# Side chains at the interface of a minibinder and an Hsp90 activator homologue

The target is Activator of Hsp90 ATPase homologue 1/2-like C-terminal domain-containing protein.

Target sequence: MPDSFTISATIPASPRAVYESWLDSSRHGDMTGSDATVDARVGGLFTAWDGYIEGTTRELAANQRIVQEWRTSEFPPGAPDSRLELTLEAVGGACRLTLKHTALPDGDGPKYRQGWEDYYFKPMKEYFARLAQNDRKQPRAAKPAKKEKPARSPRKAKASKKKA

Starting binder sequence: MIPYDELSPREQRRYDFYLWLFYTSPDFRNFYLANGGSGRDNFDYPDAVRLFALFRRWLRRQRRRRRRRQ

Here is the predicted structure of the unmutated complex.
Amino acid sequence: MPDSFTISATIPASPRAVYESWLDSSRHGDMTGSDATVDARVGGLFTAWDGYIEGTTRELAANQRIVQEWRTSEFPPGAPDSRLELTLEAVGGACRLTLKHTALPDGDGPKYRQGWEDYYFKPMKEYFARLAQNDRKQPRAAKPAKKEKPARSPRKAKASKKKA
Amino acid sequence: MIPYDELSPREQRRYDFYLWLFYTSPDFRNFYLANGGSGRDNFDYPDAVRLFALFRRWLRRQRRRRRRRQ
């Protein structure tokens, strides 16, 4: 029998920021601390967590919804891909990210649910919280057209390592 | 060997993920041990980084055989 679950988290960023970061190779990697490759189109292939995760994007609704076929190296040979559905809603300047994962191999739901908490939601909350602090300190417009985050890093952010 | 508490938060998360793979992926565990991963600690961060990168090459070779494109 296939396994499934639905979980959600409040991410301190707009739905657009979350959506764009999920679909951008370098930002997806920055959020997780690993490597990802994303061809951000319907039918596009992606990998995440250094190739452990792979799949195909099946639906994109800008800033609202992403649907992907999804598998890991732990799926049995010949097993069909699972289905990952992300829904993004604006909530008071933040994003309610709802993740519905269906058609998982039987019995694997609890393992993958914990993986989403540990290796996605938790690091995503930390990543976007750090970006939000940087944005409030940004005296000039950080240009999204440039590939890197604001050209000047606040020195105070490094000195605050021990307040975590 | 670098103590876990001396790794950056990003390195700690990657370490935790590699260790999770070590427990949950017999193929990675076997690759790690066969290619010089520490037996005494089972898992050392510099070894994990190096050996996971090599394991990725192996996984990419398996991906080349995919027939999932429709």

None of these binders was made or assayed; their structures and binding effects are all predictions.

## Arginines on helix 1

The first variant was Arg13Met + Arg14Ala. In the starting binder, Arg13 lay against target Trp49 and Pro123 and formed a salt bridge with Glu126, while Arg14 grazed the target loops around Ser34 and Asp50. Predicted binding was much weaker, and the starting design remained the parent. The variant could not be placed reliably on the target. Losing the Arg13 contacts was a plausible cause, but the effects of the two mutations could not be separated.

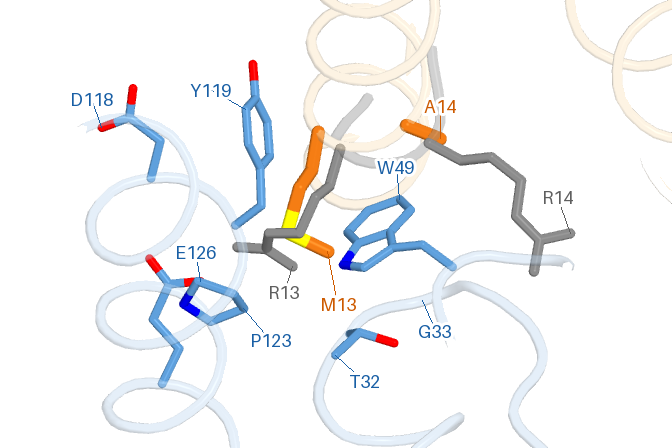
Arg13Met + Arg14Ala, with old side chains in gray, new ones in orange and target residues, including Trp49, Pro123 and Glu126, in blue. In every panel, a dashed line is a polar contact in that particular model; the text counts only contacts that most of the models share.

## Helix 3 and the aromatic contacts

Arg56Leu replaced a helix 3 arginine that only brushed target Asp50. The modelled interface improved, and this variant became the parent. Leu56 settled against target Gly51, while binder Arg10 gained contact with target Ser34 and binder Arg14 formed a salt bridge with target Asp35. Glycine leaves its backbone exposed, and a nonpolar leucine probably covered that surface better than a flexible, charged arginine.

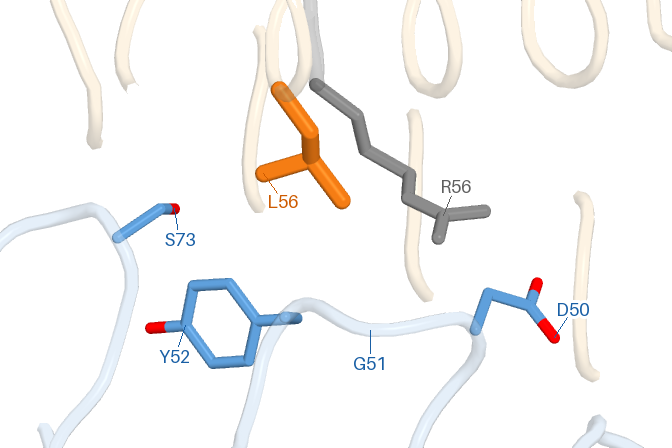
Arg56Leu beside target Asp50, Gly51 and Tyr52, with the old binder laid onto the new pose.

Phe52Tyr added a hydroxyl to a helix 3 ring that rested on the target's Tyr52. The modelled interaction got weaker, so phenylalanine stayed. The binder shifted, leaving the new ring only skimming target Tyr52 and Ser73, and binder Arg14 traded its salt bridge with target Asp35 for a hydrogen bond to Ser34. The hydroxyl may have been too bulky or too polar for this spot.

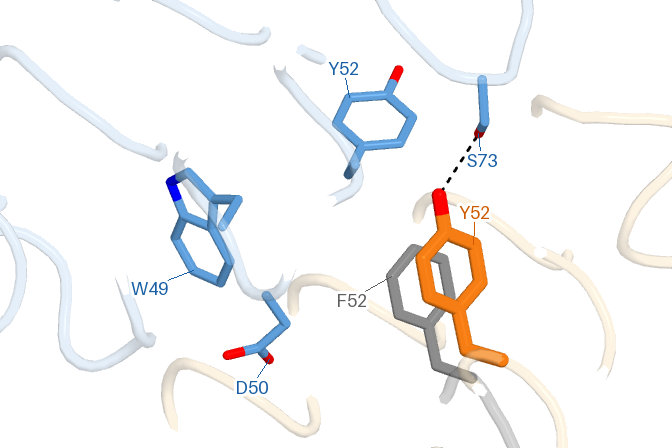
Phe52Tyr with target Trp49, Asp50, Tyr52 and Ser73.

Tyr4Phe + Phe17Trp changed a loop residue with no lasting target contact and a helix 1 ring nestled among target Trp49, Tyr52 and Tyr119. The pair was predicted to be deleterious and was dropped. Phe4 stayed free and Trp17 touched the same aromatics, but binder Asp16 lost its backbone hydrogen bond to target Tyr119. The larger indole may have nudged the helix, although neither mutation was examined alone.

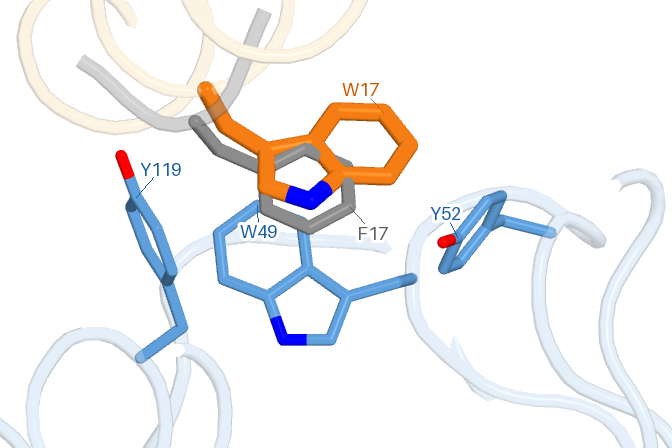
Phe17Trp among target Trp49, Tyr52 and Tyr119.

## The binder's loops and position 56

Ser8Thr + Ser25Asp altered two loop serines, of which only Ser25 steadily touched the target, at Glu74. Predicted binding was stronger, and both mutations were carried forward. Thr8 made no regular contact, while Asp25 still lay against target Glu74, bringing two negative charges together. Such a pairing is normally unfavorable, so the contacts did not explain the gain, and neither mutation could be given the credit.

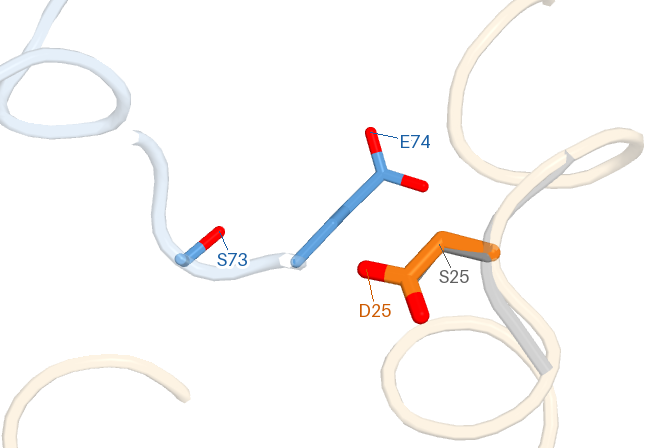
Ser25Asp near target Ser73 and Glu74, with the old binder superposed on the new pose.

In Ile2Tyr + Leu56His, the loop isoleucine had no stable partner and the leucine covered target Gly51. The modelled interface deteriorated sharply, and the parent was retained. Tyr2 found no partner either. His56 reached target Gly51, Tyr52 and Ser73, but the binder moved, losing hydrogen bonds from its Asp16 backbone to target Tyr119 and from its Thr24 to target Lys111. A polar ring may have suited this patch poorly, though Tyr2 could also have contributed.

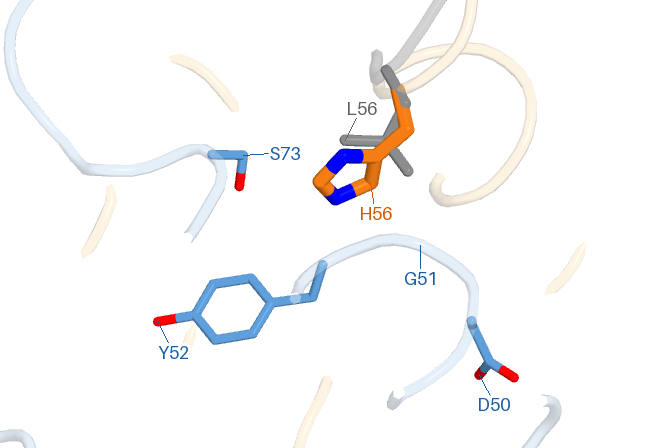
Leu56His with target Asp50, Gly51, Tyr52 and Ser73.

Leu56Ser put a small polar side chain in place of the same leucine over target Gly51. It was predicted to be strongly deleterious and was not kept. Ser56 still met the glycine, but the binder repositioned. Despite some new contacts, its Trp20 came away from target Gly115 and Tyr119, and its Asp16 backbone bond broke. Leucine had outperformed arginine and serine, suggesting that nonpolar bulk here helped seat the whole binder.

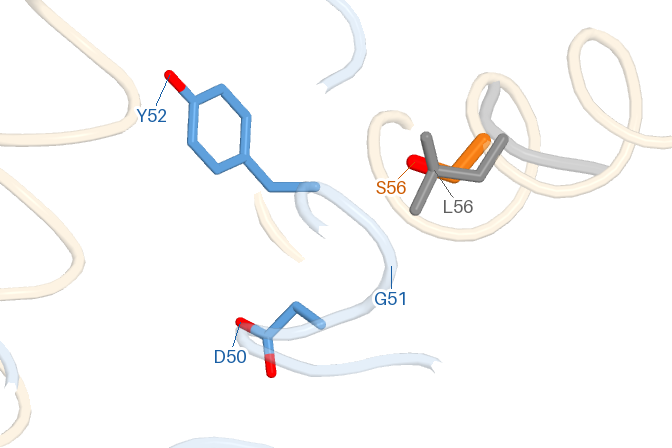
Leu56Ser near target Asp50, Gly51 and Tyr52, with the old binder overlaid on the new pose.

## Along helix 1

Tyr23Asp exchanged a tyrosine that had no persistent target contact for a small acidic residue. The modelled interaction got stronger, making this the new parent. Asp23 did not engage the target either, so the contacts offered no explanation. An indirect effect on the arginine-rich binder's charge or fold was possible.

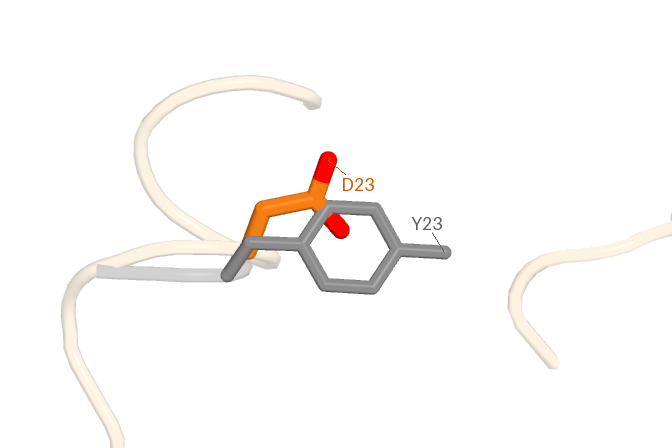
Tyr23Asp, with no target residue close enough to be drawn.

Tyr18Lys replaced a ring that both leaned on target Asp50 and hydrogen-bonded to it. Predicted binding was weaker, and tyrosine was retained. Lys18 stayed against that aspartate and formed a salt bridge, but binder Arg10 let go of target Ser34, and binder Arg13 of target Trp49. The new charge pair apparently did not make up for those losses.

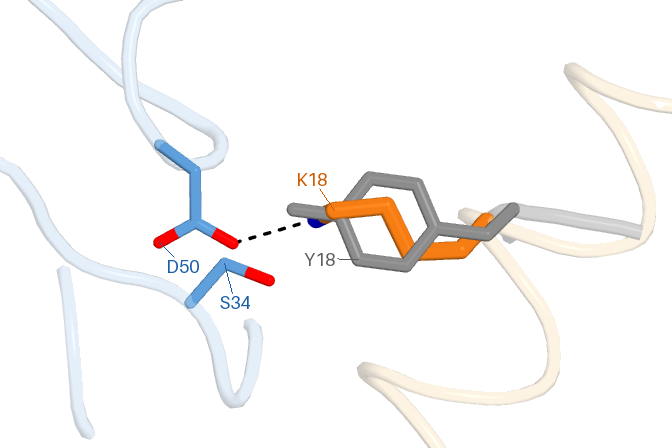
Tyr18Lys with target Ser34 and Asp50.

Thr24His changed a residue that hydrogen-bonded to target Lys111 through both backbone and side chain. The modelled interface deteriorated, so the parent stood. His24 held no steady contact with the target. Threonine's short, hydroxyl-bearing side chain probably met the lysine in a geometry that the larger ring could not reproduce.

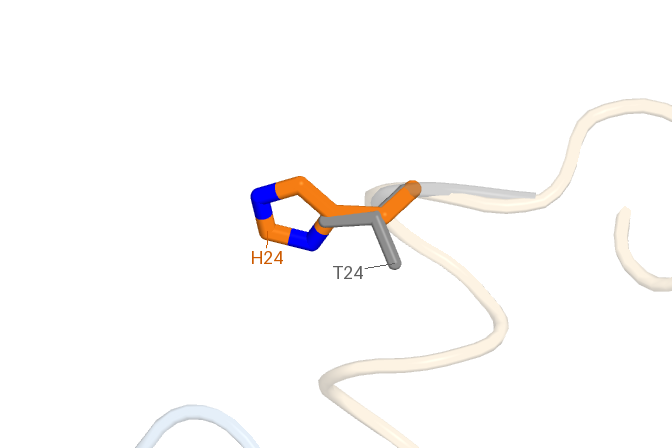
Thr24His, with the old binder laid onto the new pose and no target residue near enough to show.

## Near the binder's termini

Glu6Gln removed the charge from a loop residue with no regular target partner. The mutation was predicted to be neutral and was not adopted. Gln6 likewise stayed out of the interface, which probably explained the tolerance, although binder Arg10 lost a hydrogen bond to the backbone of target Gly29.

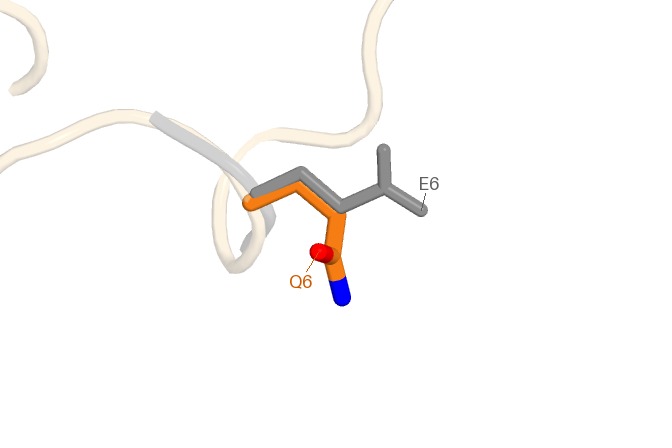
Glu6Gln, with no target residue within drawing range.

Arg66Ile, toward the end of helix 3, also replaced a residue without a lasting target contact. Predicted binding was essentially unchanged, and arginine stayed. Ile66 touched target Pro77, and binder Leu59 met target Ser73. These added contacts at the rim seemed to be worth little.

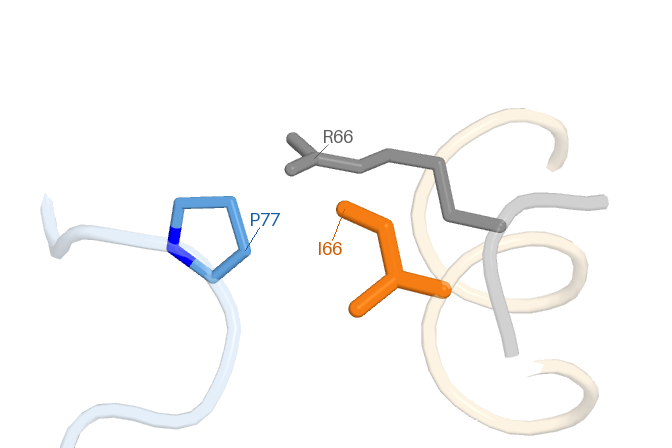
Arg66Ile beside target Pro77.

## Around target Tyr52 and Ser73

Phe17Leu removed the binder ring that sat among target Trp49, Tyr52 and Tyr119. The modelled interaction got much weaker, and the mutation was discarded. Of those aromatics Leu17 reached only Trp49, and binder Arg10 and Arg13 lost contacts too. Together with the tryptophan variant, this suggested that the site preferred an aromatic ring of phenylalanine's size.

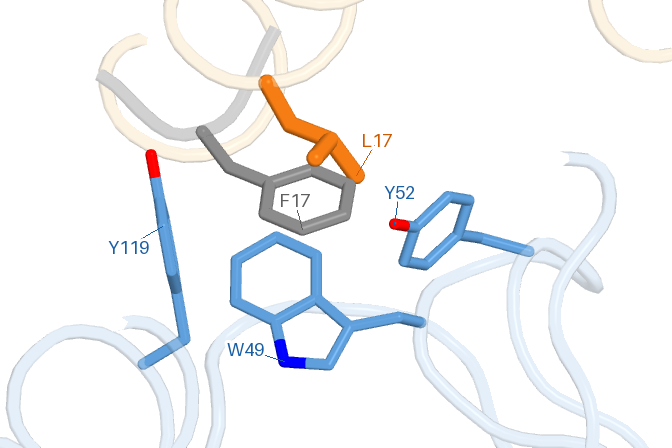
Phe17Leu with target Trp49, Tyr52 and Tyr119.

Arg63Val + Arg66Phe made two helix 3 positions hydrophobic. In the parent, Arg63 hydrogen-bonded to the backbone of target Ser73 and Phe75, while Arg66 had no fixed partner. The modelled interface deteriorated greatly, so both arginines remained. Val63 lost hold of the target, Phe66 merely grazed target Gly78, and binder Thr24 lost a hydrogen bond to target Lys111. Because position 66 had tolerated isoleucine, the loss of Arg63's long, hydrogen-bonding side chain was the likelier cause, though it was not isolated.

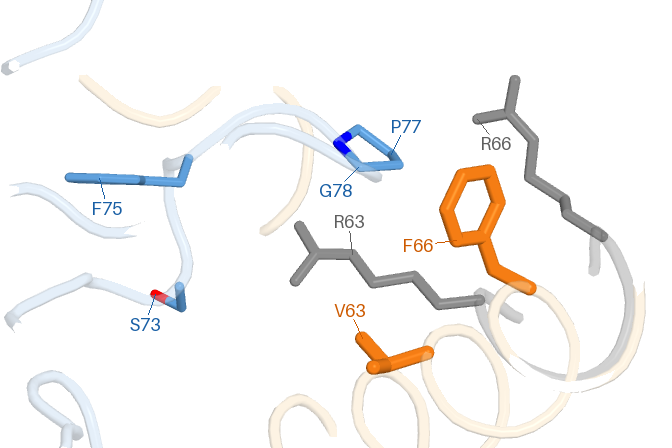
Arg63Val + Arg66Phe with target Ser73, Phe75, Pro77 and Gly78.

Phe52Ile swapped the binder ring lying on target Tyr52 for a branched aliphatic side chain. Predicted binding was far weaker, and the parent was kept. Ile52 made no sustained target contact, although binder Leu56 now touched that tyrosine. Since tyrosine had also fared worse at binder position 52, the site seemed to need the reach of a ring without an added hydroxyl.

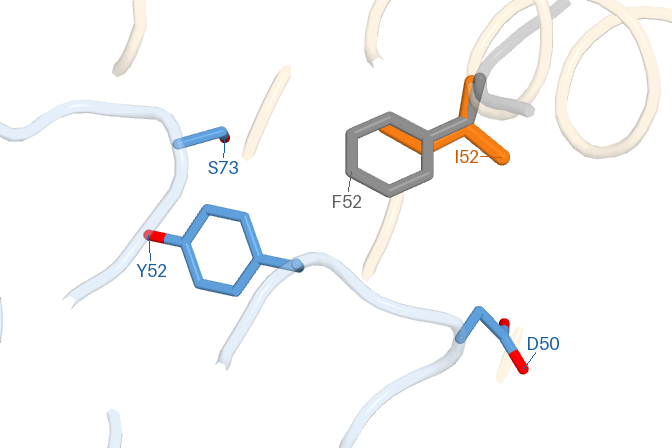
Phe52Ile with target Asp50, Tyr52 and Ser73.

Leu21Met lengthened a helix 1 side chain that also rested against target Tyr52. It was predicted to be highly deleterious and was left out. Met21 kept that contact and reached target Glu74, but binder Tyr18 no longer leaned on target Asp50, and binder Thr24 lost a hydrogen bond to target Lys111. Leucine's compact, branched shape may have fitted without disturbing its neighbors.

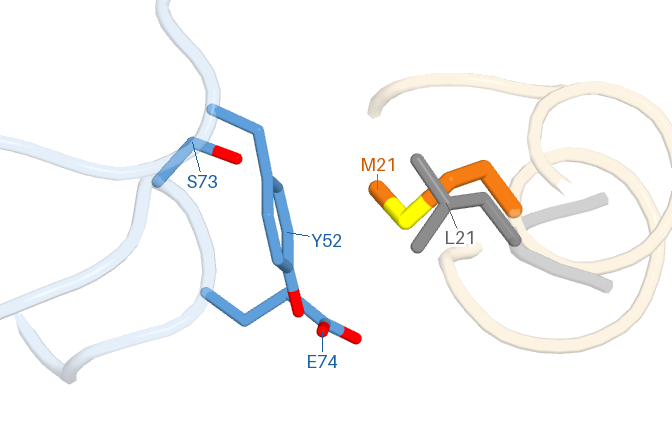
Leu21Met with target Tyr52, Ser73 and Glu74.

## What the target wants from a binder

The best design was Ser8Thr + Tyr23Asp + Ser25Asp + Arg56Leu. Its interface was modelled with confidence, and its predicted binding was far stronger than that of the starting design.

Final binder sequence: MIPYDELTPREQRRYDFYLWLFDTDPDFRNFYLANGGSGRDNFDYPDAVRLFALFLRWLRRQRRRRRRRQ

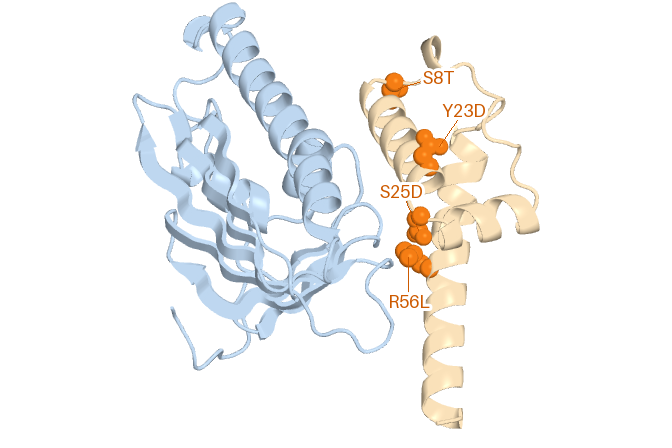
The whole final complex, with the target pale blue, the binder pale orange and side chains that differ from the start as orange spheres.

The predictions favor a closely fitted nonpolar core. On binder helix 1, that means Phe17 among target Trp49, Tyr52 and Tyr119, Trp20 against target Lys111, Gly115 and Tyr119, and Leu21 on target Tyr52. From helix 3, they favor Phe52 on the same tyrosine and Leu56 over target Gly51.

Around this core, the favored design uses polar contacts. Binder Arg10, Arg13 and Arg14 pair with the target's acidic Asp30, Asp35, Asp50 and Glu126. Hydrogen bonds join binder Tyr18 to target Asp50, binder Thr24 to target Lys111, the binder's Asp16 backbone to target Tyr119, and binder Arg63 to the target backbone at Ser73 and Phe75. The predictions also favor binder Asp23, and Thr8 with Asp25 as a pair, for reasons the contacts do not reveal.

They argue against reshaping binder positions 17, 21 and 52, putting a polar residue at 56, replacing Tyr18 or Thr24, or stripping away the interface arginines. An added contact or salt bridge is no guarantee of stronger predicted binding, especially when existing contacts are lost elsewhere.